Client: The target is a bacterial type II toxin-antitoxin system toxin of the PemK/MazF family: MGVRPAFPATAGKKEMKRGNVVWVNLTDTFPPEMGKMRPGIIISNTDHNGILETVVIIPLSSRAPEIWPLRVRIAVGTKKPSFAIIPGLRQVSKARLHEVIGIASEETTESLFAAATAYLSD

The starting design is a 69-residue minibinder: SLRLLTYRQFAAAYAKDYDDIKAEENGEEVDWDSEFSEDDFNNIDFDKYSDDFLRLMRKLYRKHLAYVQ

This is the structural model for those sequences.
């Protein structure tokens, strides 16, 4: 039985878990979407990430301060703090994902869900 | 711990991010790593923004208040 996925894999296996902070190539996005190569945090369900060719991310900025629910602090092991820009939540192809640079805590992930829910809902 | 903002400060922060996104769309260089200054927070011109934008900001600000304090 052939088990090759229907989706082409990126070169090498990438960590696709919720909470992973990865470099994301957004250089050919459609304005006014956030662009450039920048960090993003994966918030999509880990099991879905393993099957689908897309993930859902929130892009990061180093611009202080944390402002709930718009900007949520992410501890990622960098020298400067990073902030998830909640309105920038979007789907991306796994092909846009590059090196994993950190892993957010469960507490941070729950804070992201709270902020995203507050932003997205009435 | 989360900082409790005034409505004016909250709206200024959101507007600044939105304005920077539009500037980048128009080919301007935007430094996403620059910090918000106190002037950024305190010098918003509310007459610049539509009534719909201000209503959206008040709705989000109520959630900010409820969550932070």
């Amino acid at each position: 039985m052939g088990v090759r996925p229907a989706f082409p894999a990126t070169a090498g296996k990438k960590e696709m878990k919720r909470g992973n902070v990865v470099w994301v190539n957004l250089t050919d996005t459609f304005p006014p979407e956030m662009g450039k190569m920048r960090p993003g945090i994966i918030i999509s369900n880990t099991d879905h990430n393993g099957i689908l060719e897309t993930v859902v991310i929130i892009p990061l900025s180093s611009r202080a301060p944390e402002i709930w629910p718009l900007r949520v602090r992410i501890a990622v092991g960098t020298k400067k703090p990073s902030f998830a820009i909640i309105p920038g939540l979007r789907q991306v192809s796994k092909a846009r994902l590059h090196e994993v640079i950190g892993i957010a805590s469960e507490e941070t992930t729950e804070s992201l869900f709270a902020a995203a829910t507050a932003y997205l809902s009435d | 711990s989360l900082r409790l903002l005034t409505y004016r400060q909250f709206a200024a922060a959101y507007a600044k991010d939105y304005d920077d996104i539009k500037a980048e769309e128009n080919g301007e260089e935007v430094d996403w790593d620059s910090e918000f200054s106190e002037d950024d927070f305190n010098n918003i011109d509310f007459d610049k923004y539509s009534d719909d934008f201000l209503r959206l900001m008040r709705k989000l600000y109520r959630k900010h208040l409820a969550y932070v304090q």

Where do they meet?

Consultant: Mostly along the target's loops. The binder's first helix sets F10 and Y14 against a nonpolar patch around target L70, while its D17 and D20 pair with target R63. The following binder loop runs along target S62 to P65, and the third helix reaches target W68 and the chain's end. All structures and binding effects described here are computed, not measured.

Client: What does the swap V30I do in the first step?

Consultant: It is predicted to be tolerated, with essentially no change. In the binder's loop, V30 only grazes target K36 and R63, and the larger isoleucine finds no lasting contact. The starting design remains the running best.

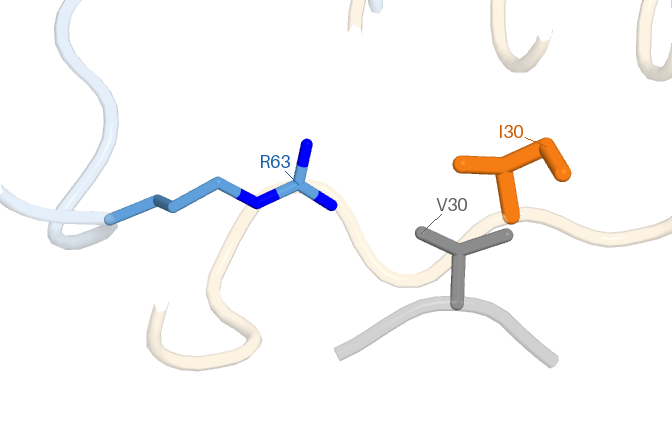
V30I is shown near target R63, with the old side chain gray, the new one orange and the target's residues blue. Only one of the repeated predictions is pictured each time, with dashes for its possible hydrogen bonds; some don't hold up in repeat predictions, and the text doesn't count them.

Client: What about Y14Q together with Y67F?

Consultant: The pair underperforms in silico and is dropped. Binder Y14 lies against target L70 and hydrogen-bonds to target Y119, while binder Y67 rests on target W68. One swap removes a ring and the other a hydroxyl, but the variant has no reliable pose, and neither can be blamed alone.

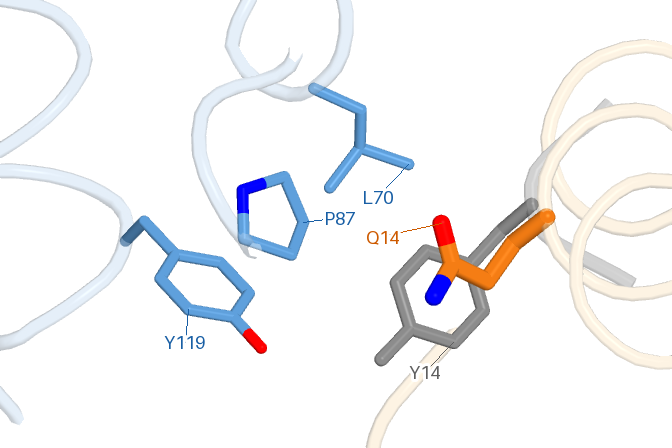
Y14Q is shown with target L70, P87 and Y119.

Client: And Y67H alone?

Consultant: It is predicted to bind better and becomes the running best. Histidine on the third helix leans on target W68 just as tyrosine does. A smaller, polar ring seems to suit this spot, though the contacts do not explain the gain.

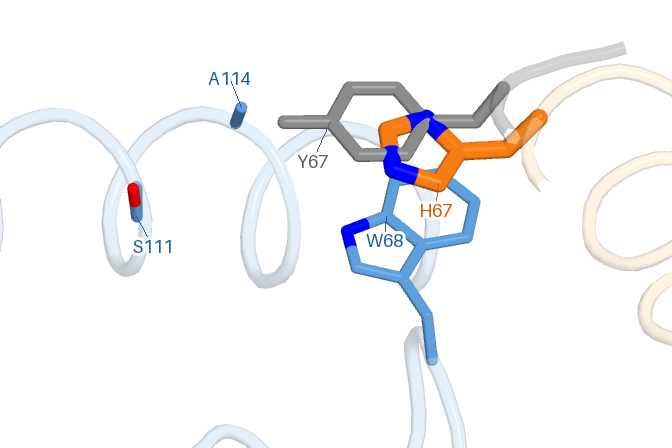
Y67H is shown with target W68, S111 and A114.

Client: How does K16G fare on that background?

Consultant: It is predicted to be damaging, so K16 stays. This binder lysine only brushes target R63, yet the variant cannot be placed with confidence. Glycine's flexibility may destabilize the first helix, which carries important neighbors.

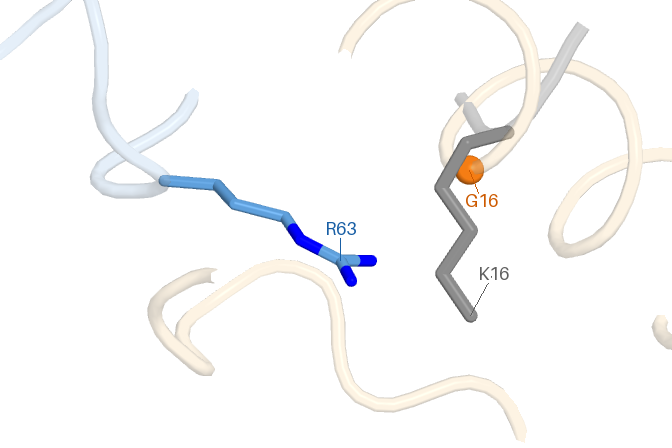
K16G is shown beside target R63.

Client: What happens with K63L?

Consultant: The design is predicted to bind worse and is set aside. From the third helix, binder K63 hydrogen-bonds to the backbone of target A118, S121 and D122, and to the S121 side chain. Leucine's side chain cannot donate such bonds, which may be why no dependable pose emerges.

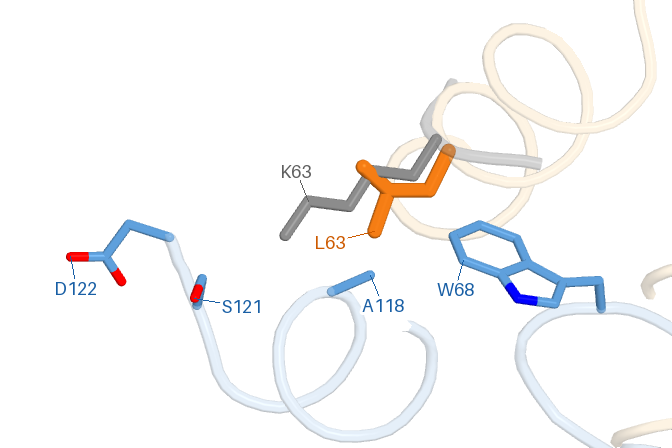
K63L is shown with target W68, A118, S121 and D122.

Client: The next step combines I21W and H64L. What is the result?

Consultant: It underperforms badly in silico, and neither swap is kept. Binder I21 nestles against target P32 and M34, and binder H64 hydrogen-bonds to the backbone of target W68. Tryptophan could crowd that loop, and leucine lacks the polar group, but the variant's placement is uncertain and the effects cannot be separated.

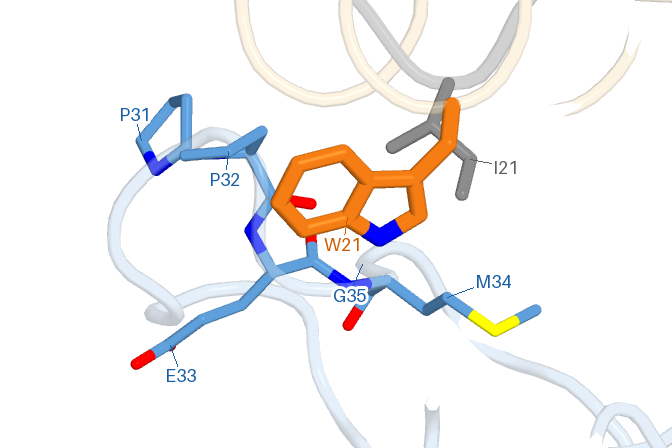
I21W is overlaid on the earlier design's pose, with target P31 through G35.

Client: What does W32Y do?

Consultant: It is predicted to bind worse, so tryptophan remains. Binder W32 lies against target R63, and its backbone hydrogen-bonds to target S62 and R63. Tyrosine keeps only a faint touch on S62, suggesting that the larger ring helps position the binder's loop.

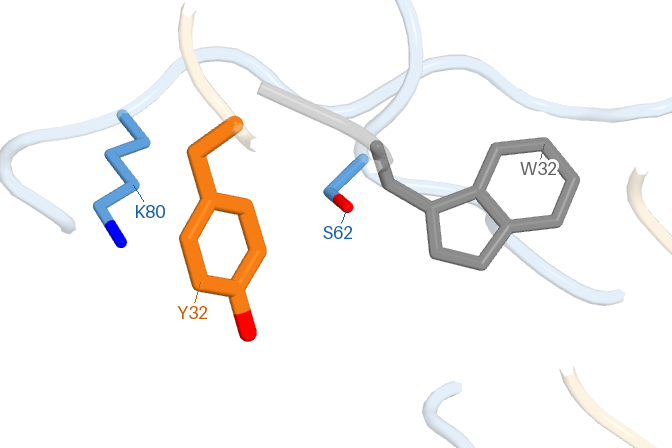
W32Y is shown with target S62 and K80, the old binder overlaid on the new pose.

Client: And the charge reversal D20K?

Consultant: This swap is predicted to be damaging and is discarded. Binder D20 forms a salt bridge from the first helix to target R63. Lysine would replace that attraction with repulsion, a plausible reason the variant has no convincing pose.

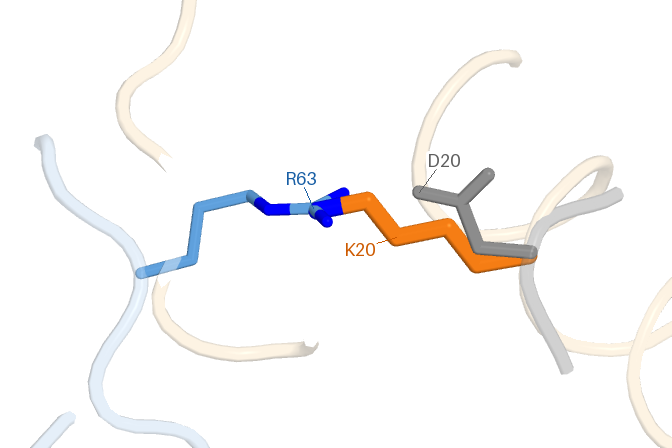
D20K is overlaid on the earlier design's pose beside target R63.

Client: How about Y14E?

Consultant: It underperforms in silico, so Y14 is retained. In the running best, this binder ring covers target L70. The variant's contacts are unresolved, but a charged carboxylate is probably a poor partner for that nonpolar surface.

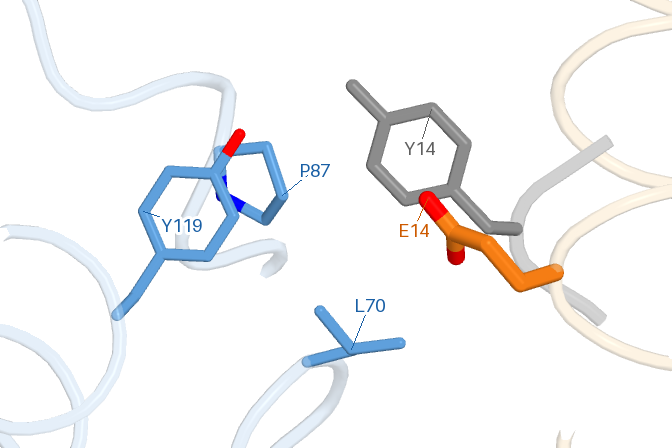
Y14E is shown with target L70, P87 and Y119.

Client: What comes of L60V?

Consultant: It is predicted to bind worse and is not carried forward. On the third helix, binder L60 meets target Y119, whereas valine touches target P69 instead. The shorter reach may matter, as may valine's weaker preference for helices.

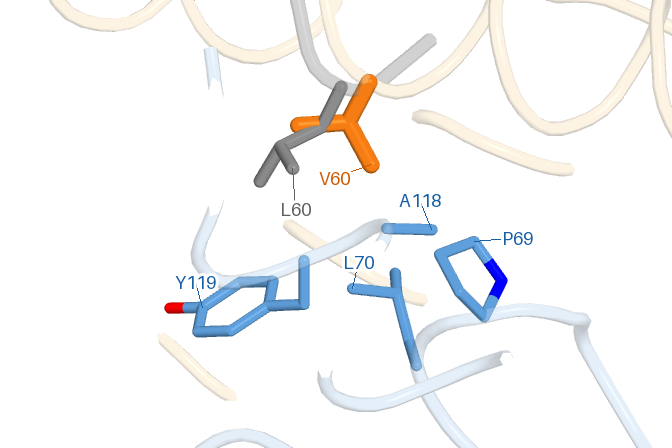
L60V is shown with target P69, L70, A118 and Y119.

Client: And D20Q with H67L?

Consultant: Together they are predicted to be very damaging, leaving the running best unchanged. The binder gives up both a charge that pairs with target R63 and a ring that rests on target W68. No trustworthy pose results, and each swap's share is unknown.

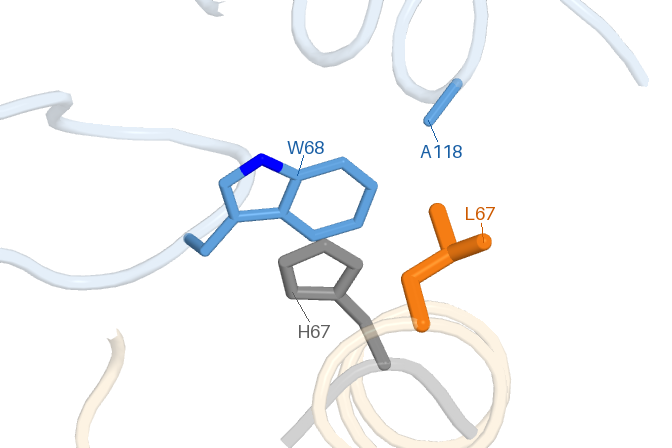
H67L is shown with target W68 and A118.

Client: What about the charge reversal E24R?

Consultant: It is predicted to bind far better and becomes the running best. On the first helix, binder E24 touches target K36 and forms a salt bridge with target R38. Arginine instead lies along target P31, P32 and E33, hydrogen-bonding to target T29 and the E33 backbone. Its long stem and hydrogen-donating tip appear to suit this loop. Binder D33 takes over the bridge to target R38, although binder F36 loses its backbone bond to target A64.

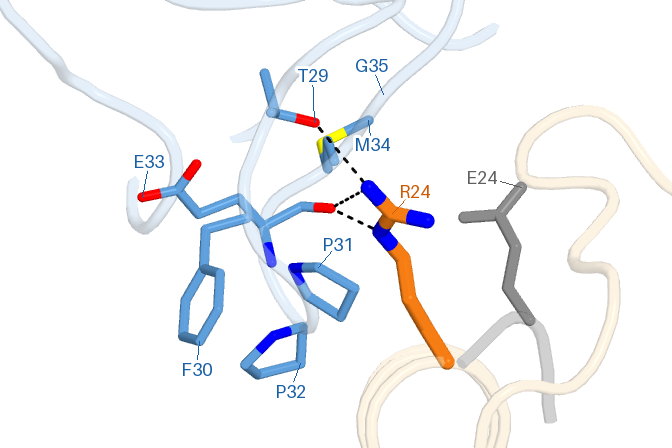
E24R is shown with target T29 through G35, the old binder overlaid on the new pose.

Client: With R24 in place, what does D17Y do?

Consultant: It underperforms by a wide margin in silico and is rejected. Binder D17 forms salt bridges with target R63 and R71, while tyrosine rests against target P87. That new packing apparently cannot repay the loss of an acid between the arginines.

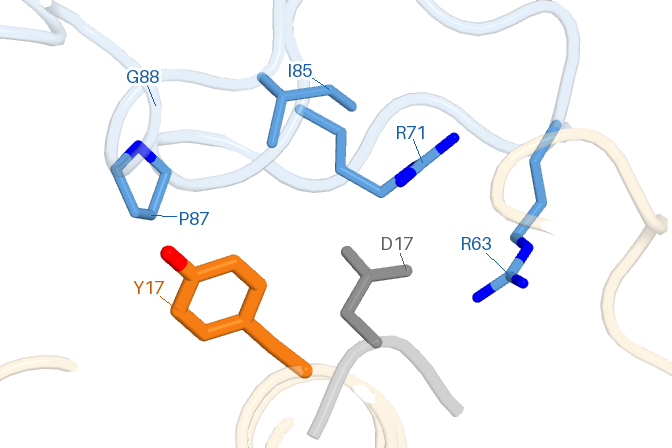
D17Y is shown with target R63, R71, I85, P87 and G88.

Client: And W32F?

Consultant: It is predicted to bind far worse, so W32 stays. Here the binder's tryptophan contacts target M34 and R38. Phenylalanine keeps M34 and a backbone bond to target S61, but loses R38. Taken with W32Y, this suggests that a single ring is too small, though contacts also shift elsewhere.

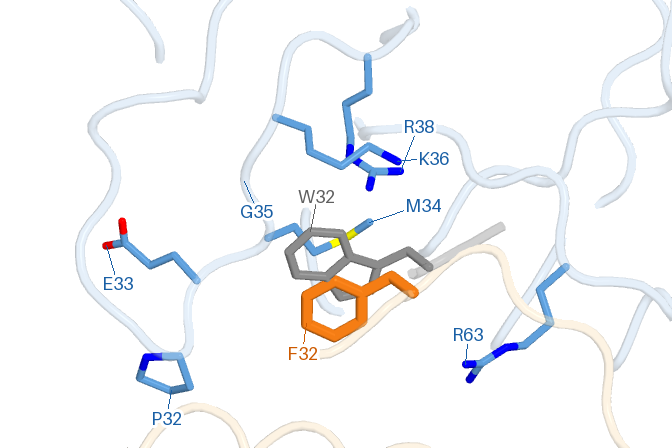
W32F is shown with target P32 through K36, R38 and R63.

Client: How does the step with R24W and F36N turn out?

Consultant: It outperforms the running best in silico and replaces it. Binder W24 still covers target P31 and P32 but lacks arginine's hydrogen bonds. In the binder's loop, F36 lies against target R63 and P65. N36 keeps P65, restores the backbone bond to target A64 and hydrogen-bonds to target R71, which loses its bridge to binder D17. These polar gains might offset the losses, but neither swap is isolated.

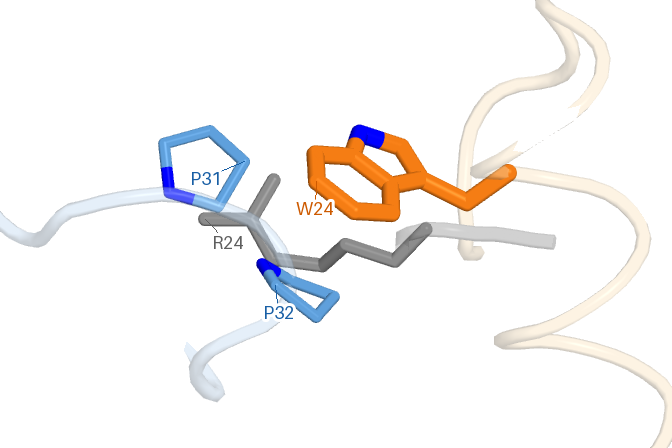
R24W is shown with target P31 and P32, the old binder overlaid on the new pose.

Client: What follows from I21L with W24R?

Consultant: The pair is predicted to be advantageous and is carried forward. Binder L21 only skims target P32, where isoleucine sits snugly. Binder R24 keeps the proline contacts and regains hydrogen bonds to target T29 and the E33 backbone, while binder D17 again bridges to target R71. Those bonds could explain the gain, but leucine may contribute too.

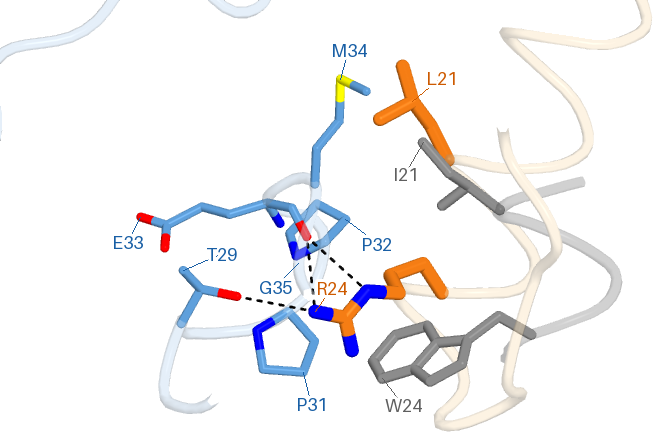
W24R and I21L are shown with target T29 and P31 through G35, the old binder overlaid on the new pose.

Client: And F10D?

Consultant: That is predicted to be highly damaging, so F10 stays. This ring on the binder's first helix sits against target L70. Aspartate yields no credible pose, probably because burying a charge on a nonpolar patch is costly.

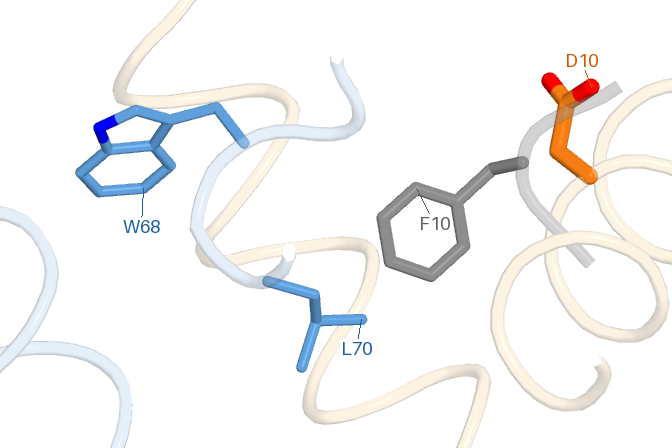
F10D is overlaid on the earlier design's pose with target W68 and L70.

Client: Which design is best overall?

Consultant: The one carrying I21L, E24R, F36N and Y67H, which has a confidently modelled interface and is predicted to bind far better than the start: SLRLLTYRQFAAAYAKDYDDLKARENGEEVDWDSENSEDDFNNIDFDKYSDDFLRLMRKLYRKHLAHVQ

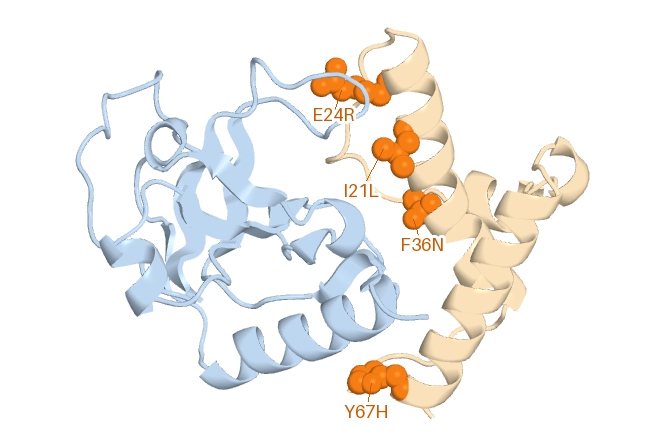
The final complex is shown with the target pale blue, the binder pale orange and side chains that differ from the start as orange spheres.

Client: So what does this target want from a binder?

Consultant: The predictions favor acids at binder positions 17 and 20 facing target R63, with 17 also reaching target R71. They favor nonpolar bulk from binder F10, Y14 and L60 around target L70, and tryptophan at 32, in a loop that bonds to the target through its backbone. Arginine at 24 suits the target's T29 to E33 loop, lysine at 63 suits its chain end, and histidine is preferred to tyrosine at 67, beside target W68. Binder L21 and N36 have support only from paired swaps.

On the binder, the predictions disfavor acids at 10 or 14, tyrosine at 17, lysine at 20, smaller rings at 32, glycine at 16, valine at 60 and leucine at 63.